The target was an Asp23/Gls24 family envelope stress response protein from the Terrabacteria group, possibly a single domain of it.

Target sequence: MVIAPRVLEVITGIAAAKVDGVHSLQNKRVADSWSKTSLNKGVYLETDDEGQVTADIYVYLEYGVNVPAVSMDIQRAVKTAVYNYAEVQVAAVNIHVS

Starting nanobody, numbered sequentially along the chain: QVQLQESGGGLVQPGGSLRLSCAASGSTSSINYMGWYRQVPGKERELVATIDSGGDKTFADSARGRFTISRGNAKNTVYLQMNNLKPEDTAVYYCWSSIDGYPSDSTWGQGTQVTVSS

Structure prediction before any mutation:
Amino acid sequence: MVIAPRVLEVITGIAAAKVDGVHSLQNKRVADSWSKTSLNKGVYLETDDEGQVTADIYVYLEYGVNVPAVSMDIQRAVKTAVYNYAEVQVAAVNIHVS
Amino acid sequence: QVQLQESGGGLVQPGGSLRLSCAASGSTSSINYMGWYRQVPGKERELVATIDSGGDKTFADSARGRFTISRGNAKNTVYLQMNNLKPEDTAVYYCWSSIDGYPSDSTWGQGTQVTVSS
């Protein structure tokens, strides 16, 4: 079964945004303004040479949260959601906090 | 019971690079999280980056796009590669470890000074 990469990015973003302490997702900070119109809103999935998926997620967290704790919750939520939907094991979930 | 020893700090010009190392010793088998915080005098200690035993990473805004974090083969050493350093990166960098990731079980190193100045 082939899952469109954009579907996995949407699932990842929904899972991350629902975690307590997450304010919102953000686009990657780059000079490329077309990125601001992306429907992926701060989620970037890449597949390595061996087929392993890595997610990079750009978030704003609520003021005063414990950053490592919320980040771990995001990582768990994303891995669970992607696996439940697509039976894909995400090898690494990297959180970029602003 | 766990001891953390940082190394690799120093003086570097803007745009330069440094690699910080931290070695954990003692009762290290329960450590699941390692990482780096930094502190400018008079300010609160702030997160830079963390890595867990599975390789999942977290980066604060200060590290975005310029710093990377990795663990050694035995998972008792963590490295922070700092590229394109700026004067605002000047701080004492502390190695951090934790069993569960919660602040209450944190262990801290002594710190290593990083100074970015022309």

All structures and binding outcomes described here were computed predictions, and none was measured experimentally.

Trial 1 introduced Y33I+D56V into the starting nanobody and scored far below it. The binder's Y33, in CDR1, had rested against target M72. Its D56, in CDR2, had lain against target Q75, formed a salt bridge with K79 and hydrogen-bonded to the backbone of V93. The variant could not be placed on the target with confidence. Valine offers neither a charge nor a hydrogen-bonding side chain, so it plausibly suited this polar site poorly, although its effect was not separated from that of Y33I.

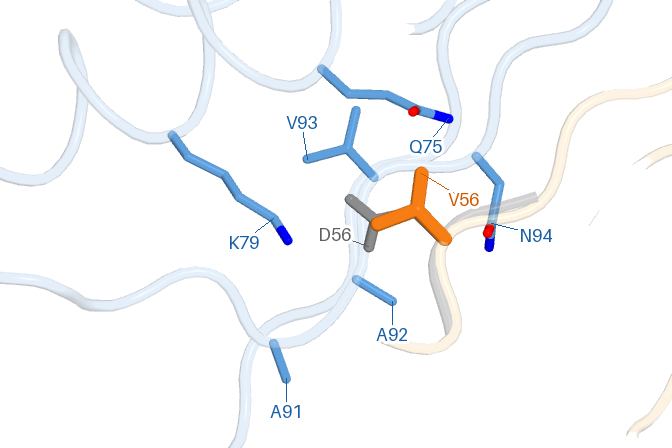
D56V overlaid on the earlier pose near target Q75, K79 and V93, with the old side chain gray, the new one orange and target residues blue. These views use one predicted model apiece and draw its polar contacts as dashes; only those that persist from model to model count as bonds in the text.

In trial 2, D56Q+T58F was strongly disfavored by the calculation, which found no reliable binding arrangement. Glutamine lengthened the binder's side chain at 56 and removed the charge that had paired with target K79. T58, also in CDR2, had been tucked between S71 on a target helix and I95 on a target strand. A phenyl ring may have been too large for that space, but either mutation could have contributed.

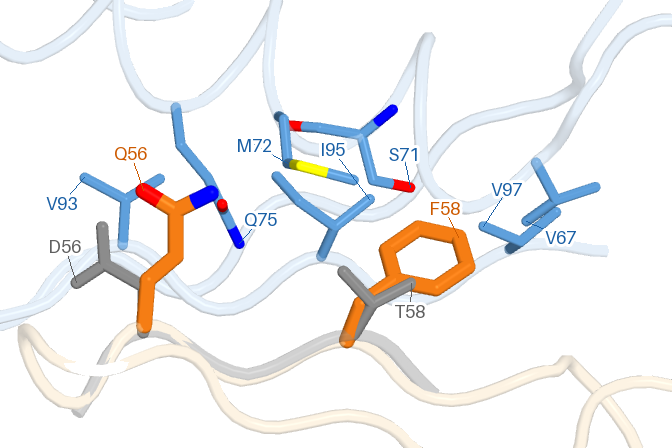
D56Q+T58F superimposed on the earlier pose, with target S71, Q75, V93 and I95.

D56S, tested alone in trial 3, was predicted to be tolerated, scoring about level with the starting design, which remained the running best. Serine kept the hydrogen bond to the target's V93 backbone but gave up the K79 salt bridge and the contact with Q75. Hydrogen bonds from the binder's K57 backbone to target Q75, and from its R64 to the target's N27 backbone, also disappeared. The salt bridge therefore seemed dispensable, at least when a small polar residue preserved the bond to V93.

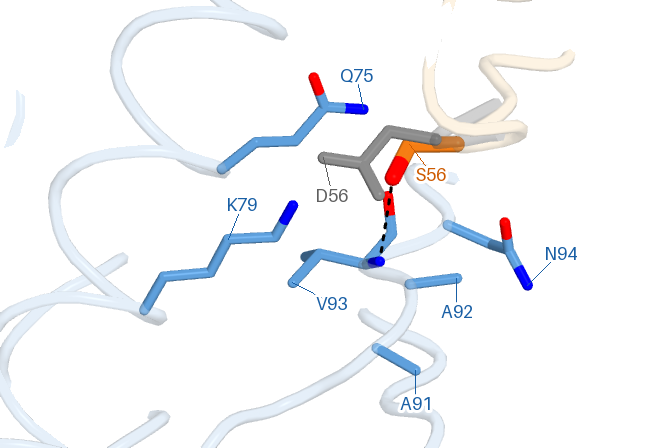
D56S beside target Q75, K79 and V93.

Trial 4 made the CDR3 mutation P103Y, and the modelled interaction became much weaker. The binder's proline had sat against target N66, whereas the larger tyrosine only grazed it. Proline restricts the backbone, and its replacement may have disturbed the loop shape that presented it to the target. The bond from binder R64 to target N27 was lost too, but that had happened without penalty in trial 3.

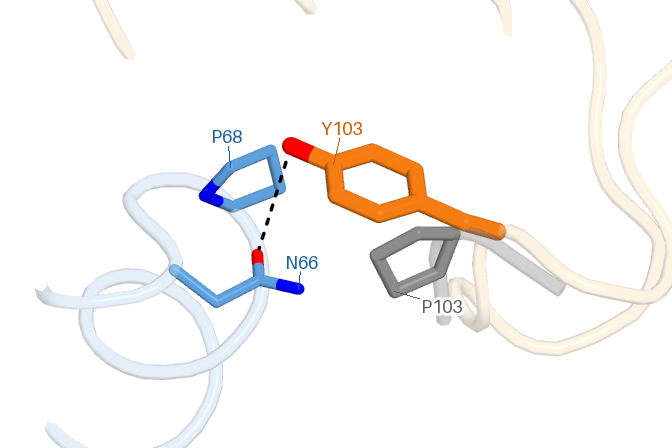
P103Y near target N66 and P68.

The CDR3 pair I99L+D100N, in trial 5, was superior by the score and became the running best. Neither isoleucine nor leucine at binder position 99 made sustained contact with the target, and both aspartate and asparagine at 100 merely brushed target M72. The bond from binder R64 to target N27 again disappeared. These contacts did not explain the gain. Removing a negative charge near a hydrophobic methionine might have helped, as might a subtle change in loop shape, but the mutations were not tested separately.

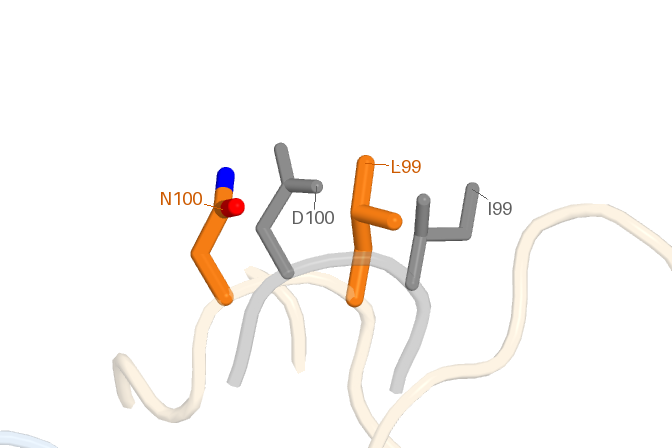
I99L+D100N, with no target residue close enough to be drawn.

For trial 6, D56Q+K57N in CDR2 was predicted to be highly damaging relative to the new running best. The binder's Q56 retained the contact with target Q75 and the bond to the V93 backbone, added nonbonded contacts with A92 and V93, and exchanged the K79 salt bridge for a neutral hydrogen bond. At binder position 57, asparagine kept the backbone hydrogen bonds to target N94 and I95 and leaned against N94, but the bond to Q75 was lost. D56S had shed both that bond and the salt bridge at no evident cost, so the contacts gave little account of so large a decline. The pair removed two charges and altered two side-chain lengths, and neither mutation could be singled out.

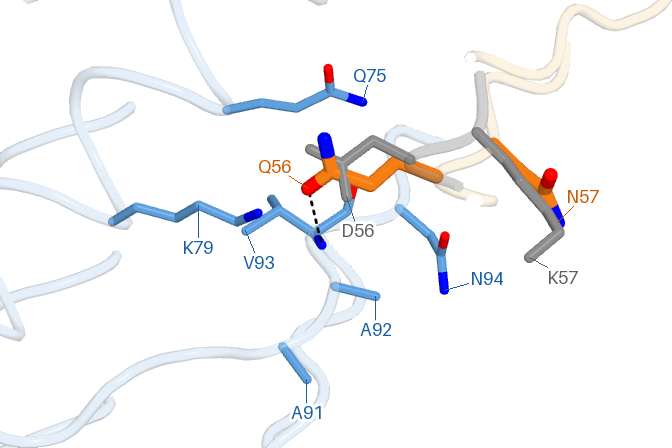
D56Q+K57N with target Q75, K79, A92, V93 and N94.

Trial 7 combined F59H+N100L, which scored far below the running best and yielded no dependable model of the complex. The binder's F59, in CDR2, had formed backbone-to-backbone hydrogen bonds with target I95 and V97, as neighboring strands do in a β-sheet, while its ring lay against H96. Histidine has the same backbone groups, but its smaller, more polar ring may have supported this pairing less well. The leucine in CDR3, replacing an asparagine that had scarcely reached target M72, could also have been responsible.

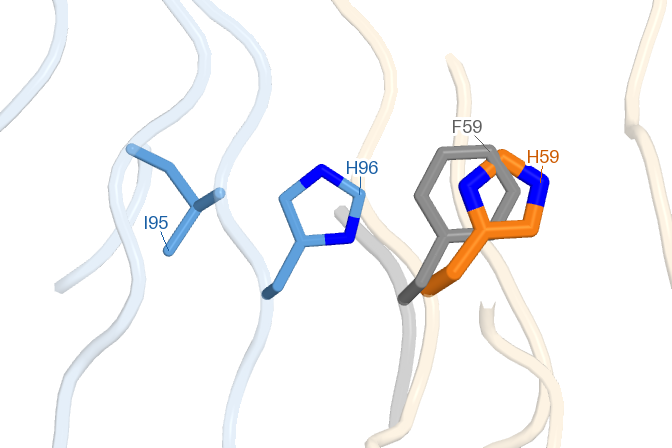
F59H placed on the earlier pose beside target I95 and H96.

With T58L+Y102F in trial 8, the design was greatly inferior by the score, and its position on the target became uncertain. In the running best, the binder's T58 hydrogen-bonded to target S71 as well as fitting against S71 and I95. Threonine suited this mixed site, offering a hydroxyl for the serine and a methyl group for nonpolar contact, whereas leucine is bulkier and lacks the hydroxyl. The binder's Y102, in CDR3, had only skimmed target N66 and A69, which made position 58 the likelier, though unproven, source of the decline.

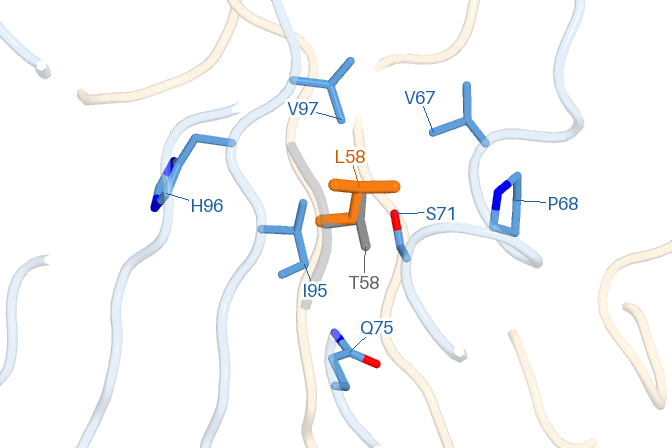
T58L overlaid on the earlier pose among target V67, S71, I95 and V97.

Trial 9 tested T58M+G101A, and the calculation disfavored it heavily, again without settling on a trustworthy complex. Methionine is flexible, but it is longer than the binder's threonine and could not supply its hydroxyl to target S71. In CDR3, G101 had hydrogen-bonded through its backbone to target N66. Glycine permits backbone angles that are costly for other residues, so even an added methyl group might have disturbed that part of the loop.

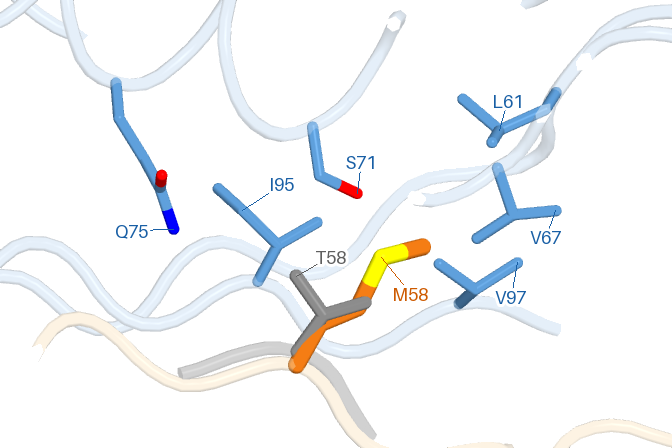
T58M superimposed on the earlier pose, with target V67, S71, I95 and V97.

G101A+S106D, both in CDR3, made the modelled interaction far weaker in trial 10. The binder's A101 lost the backbone bond to target N66 and made no lasting contact in its place, while position 106 stayed clear of the target as either serine or aspartate. The binder also shifted, and its framework residue D61 no longer rested on target S98. This was consistent with a loop that needed glycine, although an indirect effect of the new charge could not be excluded.

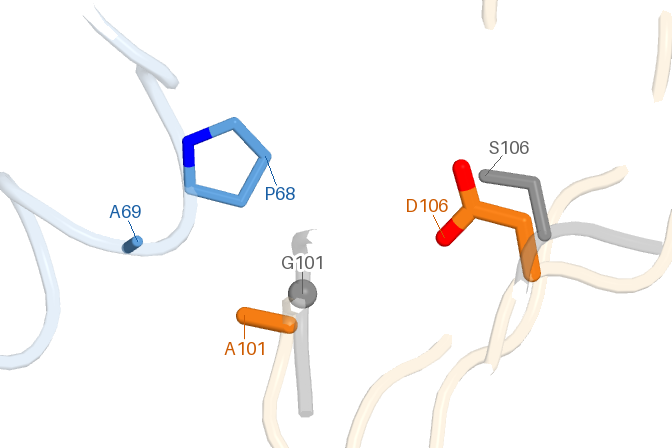
G101A+S106D with target P68 and A69.

Trial 11 introduced D52N in CDR2, which was favored by the calculation and carried forward into the running best. The binder's residue made only marginal contact with target Q75 both before and after, and the hydrogen bond from binder R64 to the target's N27 backbone returned. That bond had not tracked the outcomes of earlier trials and was a doubtful explanation. Since asparagine keeps aspartate's size without its charge, a neutral residue may simply have been easier to accommodate at the margin of the interface.

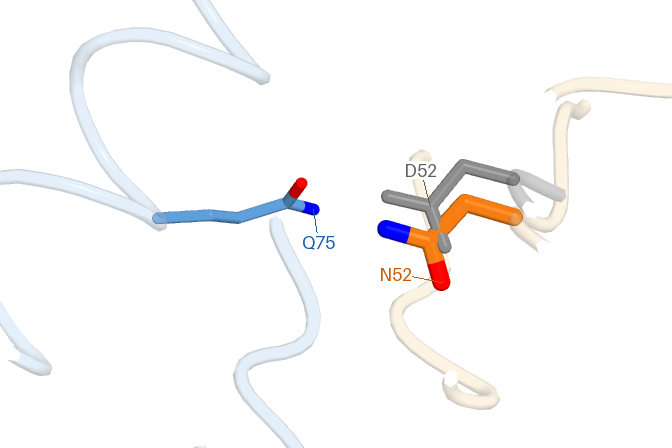
D52N next to target Q75.

In trial 12, T58Y alone was predicted to be severely damaging, and no credible pose emerged. The binder's threonine had hydrogen-bonded to target S71 and nestled against S71 and I95. Tyrosine also carries a hydroxyl, but at the far end of a large ring, where it could hardly serve the same partner. This trial isolated position 58 and, together with the phenylalanine, leucine and methionine variants, suggested that the space between the target's helix and strand admitted only a compact side chain.

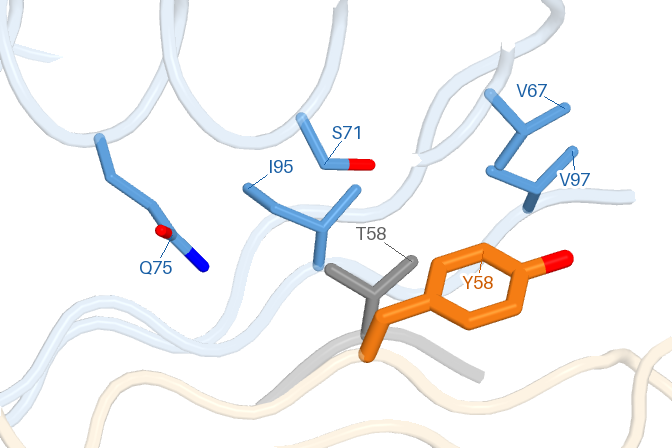
T58Y among target V67, S71, I95 and V97.

T58M+N100Y, in trial 13, scored well below the running best, by a large margin and without a well-defined placement on the target. Methionine again replaced the binder threonine that had engaged target S71 and I95, while tyrosine put a ring where N100 had only just reached target M72. The pattern at 58 offered a sufficient explanation, so little could be inferred about tyrosine at 100.

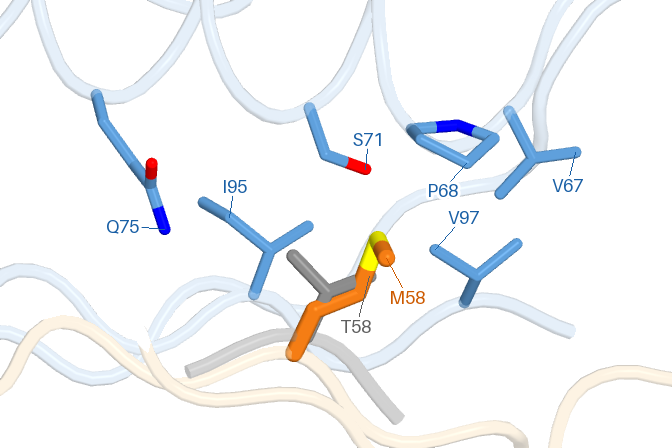
T58M with target V67, S71, I95 and V97.

Trial 14 made Y33F+F59Y, which left the modelled interaction essentially unchanged and was not carried forward. The binder's F33 lay against target M72 as the tyrosine had, and Y59 preserved both the backbone pairing with target I95 and V97 and the contact with H96. Binder R64, in the framework, lost its hydrogen bonds to target N27 and S98 and its contact with Y58. The two rings thus appeared interchangeable in this combination, and the R64 contacts seemed not to be essential.

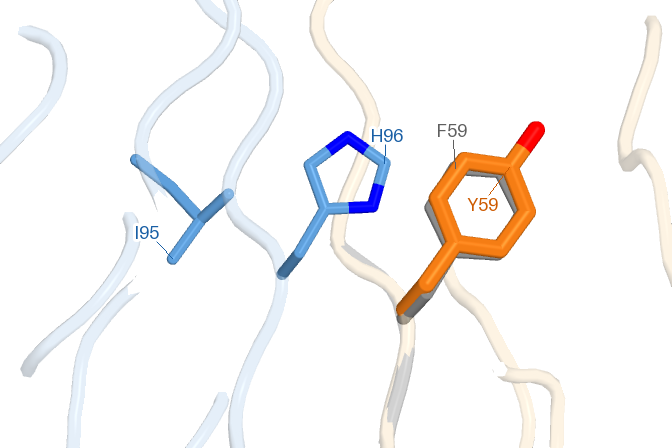
F59Y beside target I95 and H96.

In trial 15, Y33T+Y102M was predicted to be advantageous and became the running best. The binder's Y33 had covered target M72, and its Y102 had by now come to rest on target A69, yet neither replacement maintained contact with the target. Instead, binder P103 gained contacts with P68, A69 and M72 on the target helix, while binder D61 lost its contact with target S98. Removing two large rings may have let CDR3 settle with its nonpolar proline against this largely hydrophobic surface. The gain could be credited only to the pair.

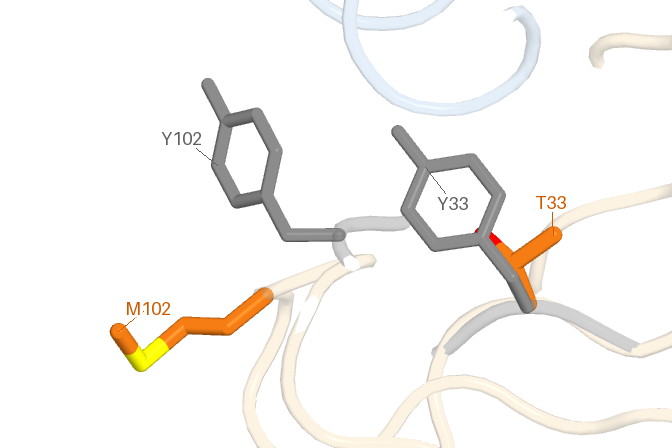
Y33T+Y102M, with the old binder laid onto the new pose and no target residue near enough to be drawn.

Trial 16 applied D56Y+G101N, which proved far inferior by the score and could not be positioned reliably. A bulky tyrosine replaced the binder aspartate that had engaged target Q75, K79 and the V93 backbone, at a site where only the small serine had been tolerated as a substitute. The binder's G101 now made just a glancing contact with target M72, so any cost of asparagine there might have come from lost backbone freedom. The two effects were not separated.

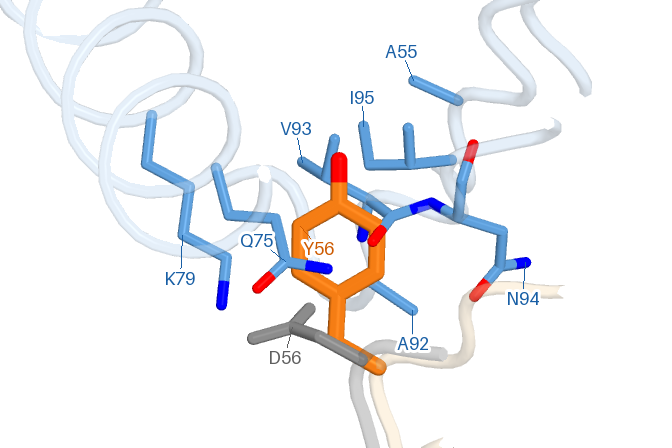
D56Y overlaid on the earlier pose near target Q75, K79 and V93.

The best design overall was that of trial 15, carrying Y33T+D52N+I99L+D100N+Y102M. It scored far above the starting nanobody, and its interface was predicted with confidence.

Final sequence: QVQLQESGGGLVQPGGSLRLSCAASGSTSSINTMGWYRQVPGKERELVATINSGGDKTFADSARGRFTISRGNAKNTVYLQMNNLKPEDTAVYYCWSSLNGMPSDSTWGQGTQVTVSS

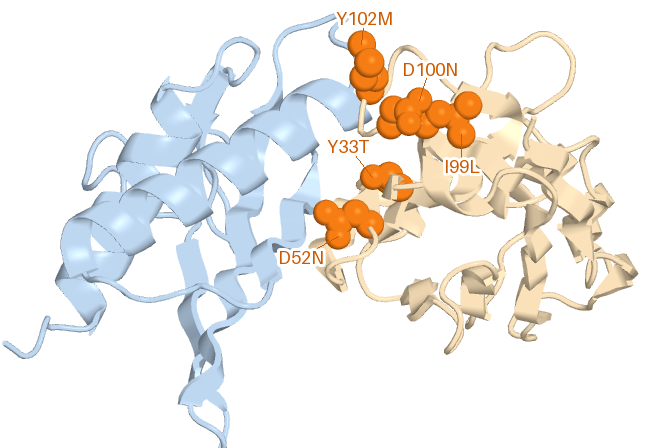
The final complex, with the target pale blue, the binder pale orange and side chains that differ from the start as orange spheres.

The predictions favored a binder whose K57, F59 and D61 paired their backbones with the target strand at I95 and V97, with phenylalanine or tyrosine at 59 lying against target H96. Beside this pairing, they favored the compact, hydroxyl-bearing T58 against target S71 and I95, and a small polar residue at 56, aspartate or serine, bonded to the target's V93 backbone. Nonpolar side chains met the target helix, with binder L47 on V67, W96 on P68, and P103 on P68, A69 and M72. The binder's R64 added contacts with target K28, Y58 and S98, although its contribution appeared secondary.

Around this core, the calculation preferred neutral asparagine at binder position 52 and, as pairs, L99 with N100 and T33 with M102, none of which made substantial direct contact. The clearest changes to avoid were a large side chain at 58 and tyrosine in place of P103. Larger or hydrophobic residues at 56, K57N, F59H and replacements of G101 were also disfavored, though only in combination with other mutations.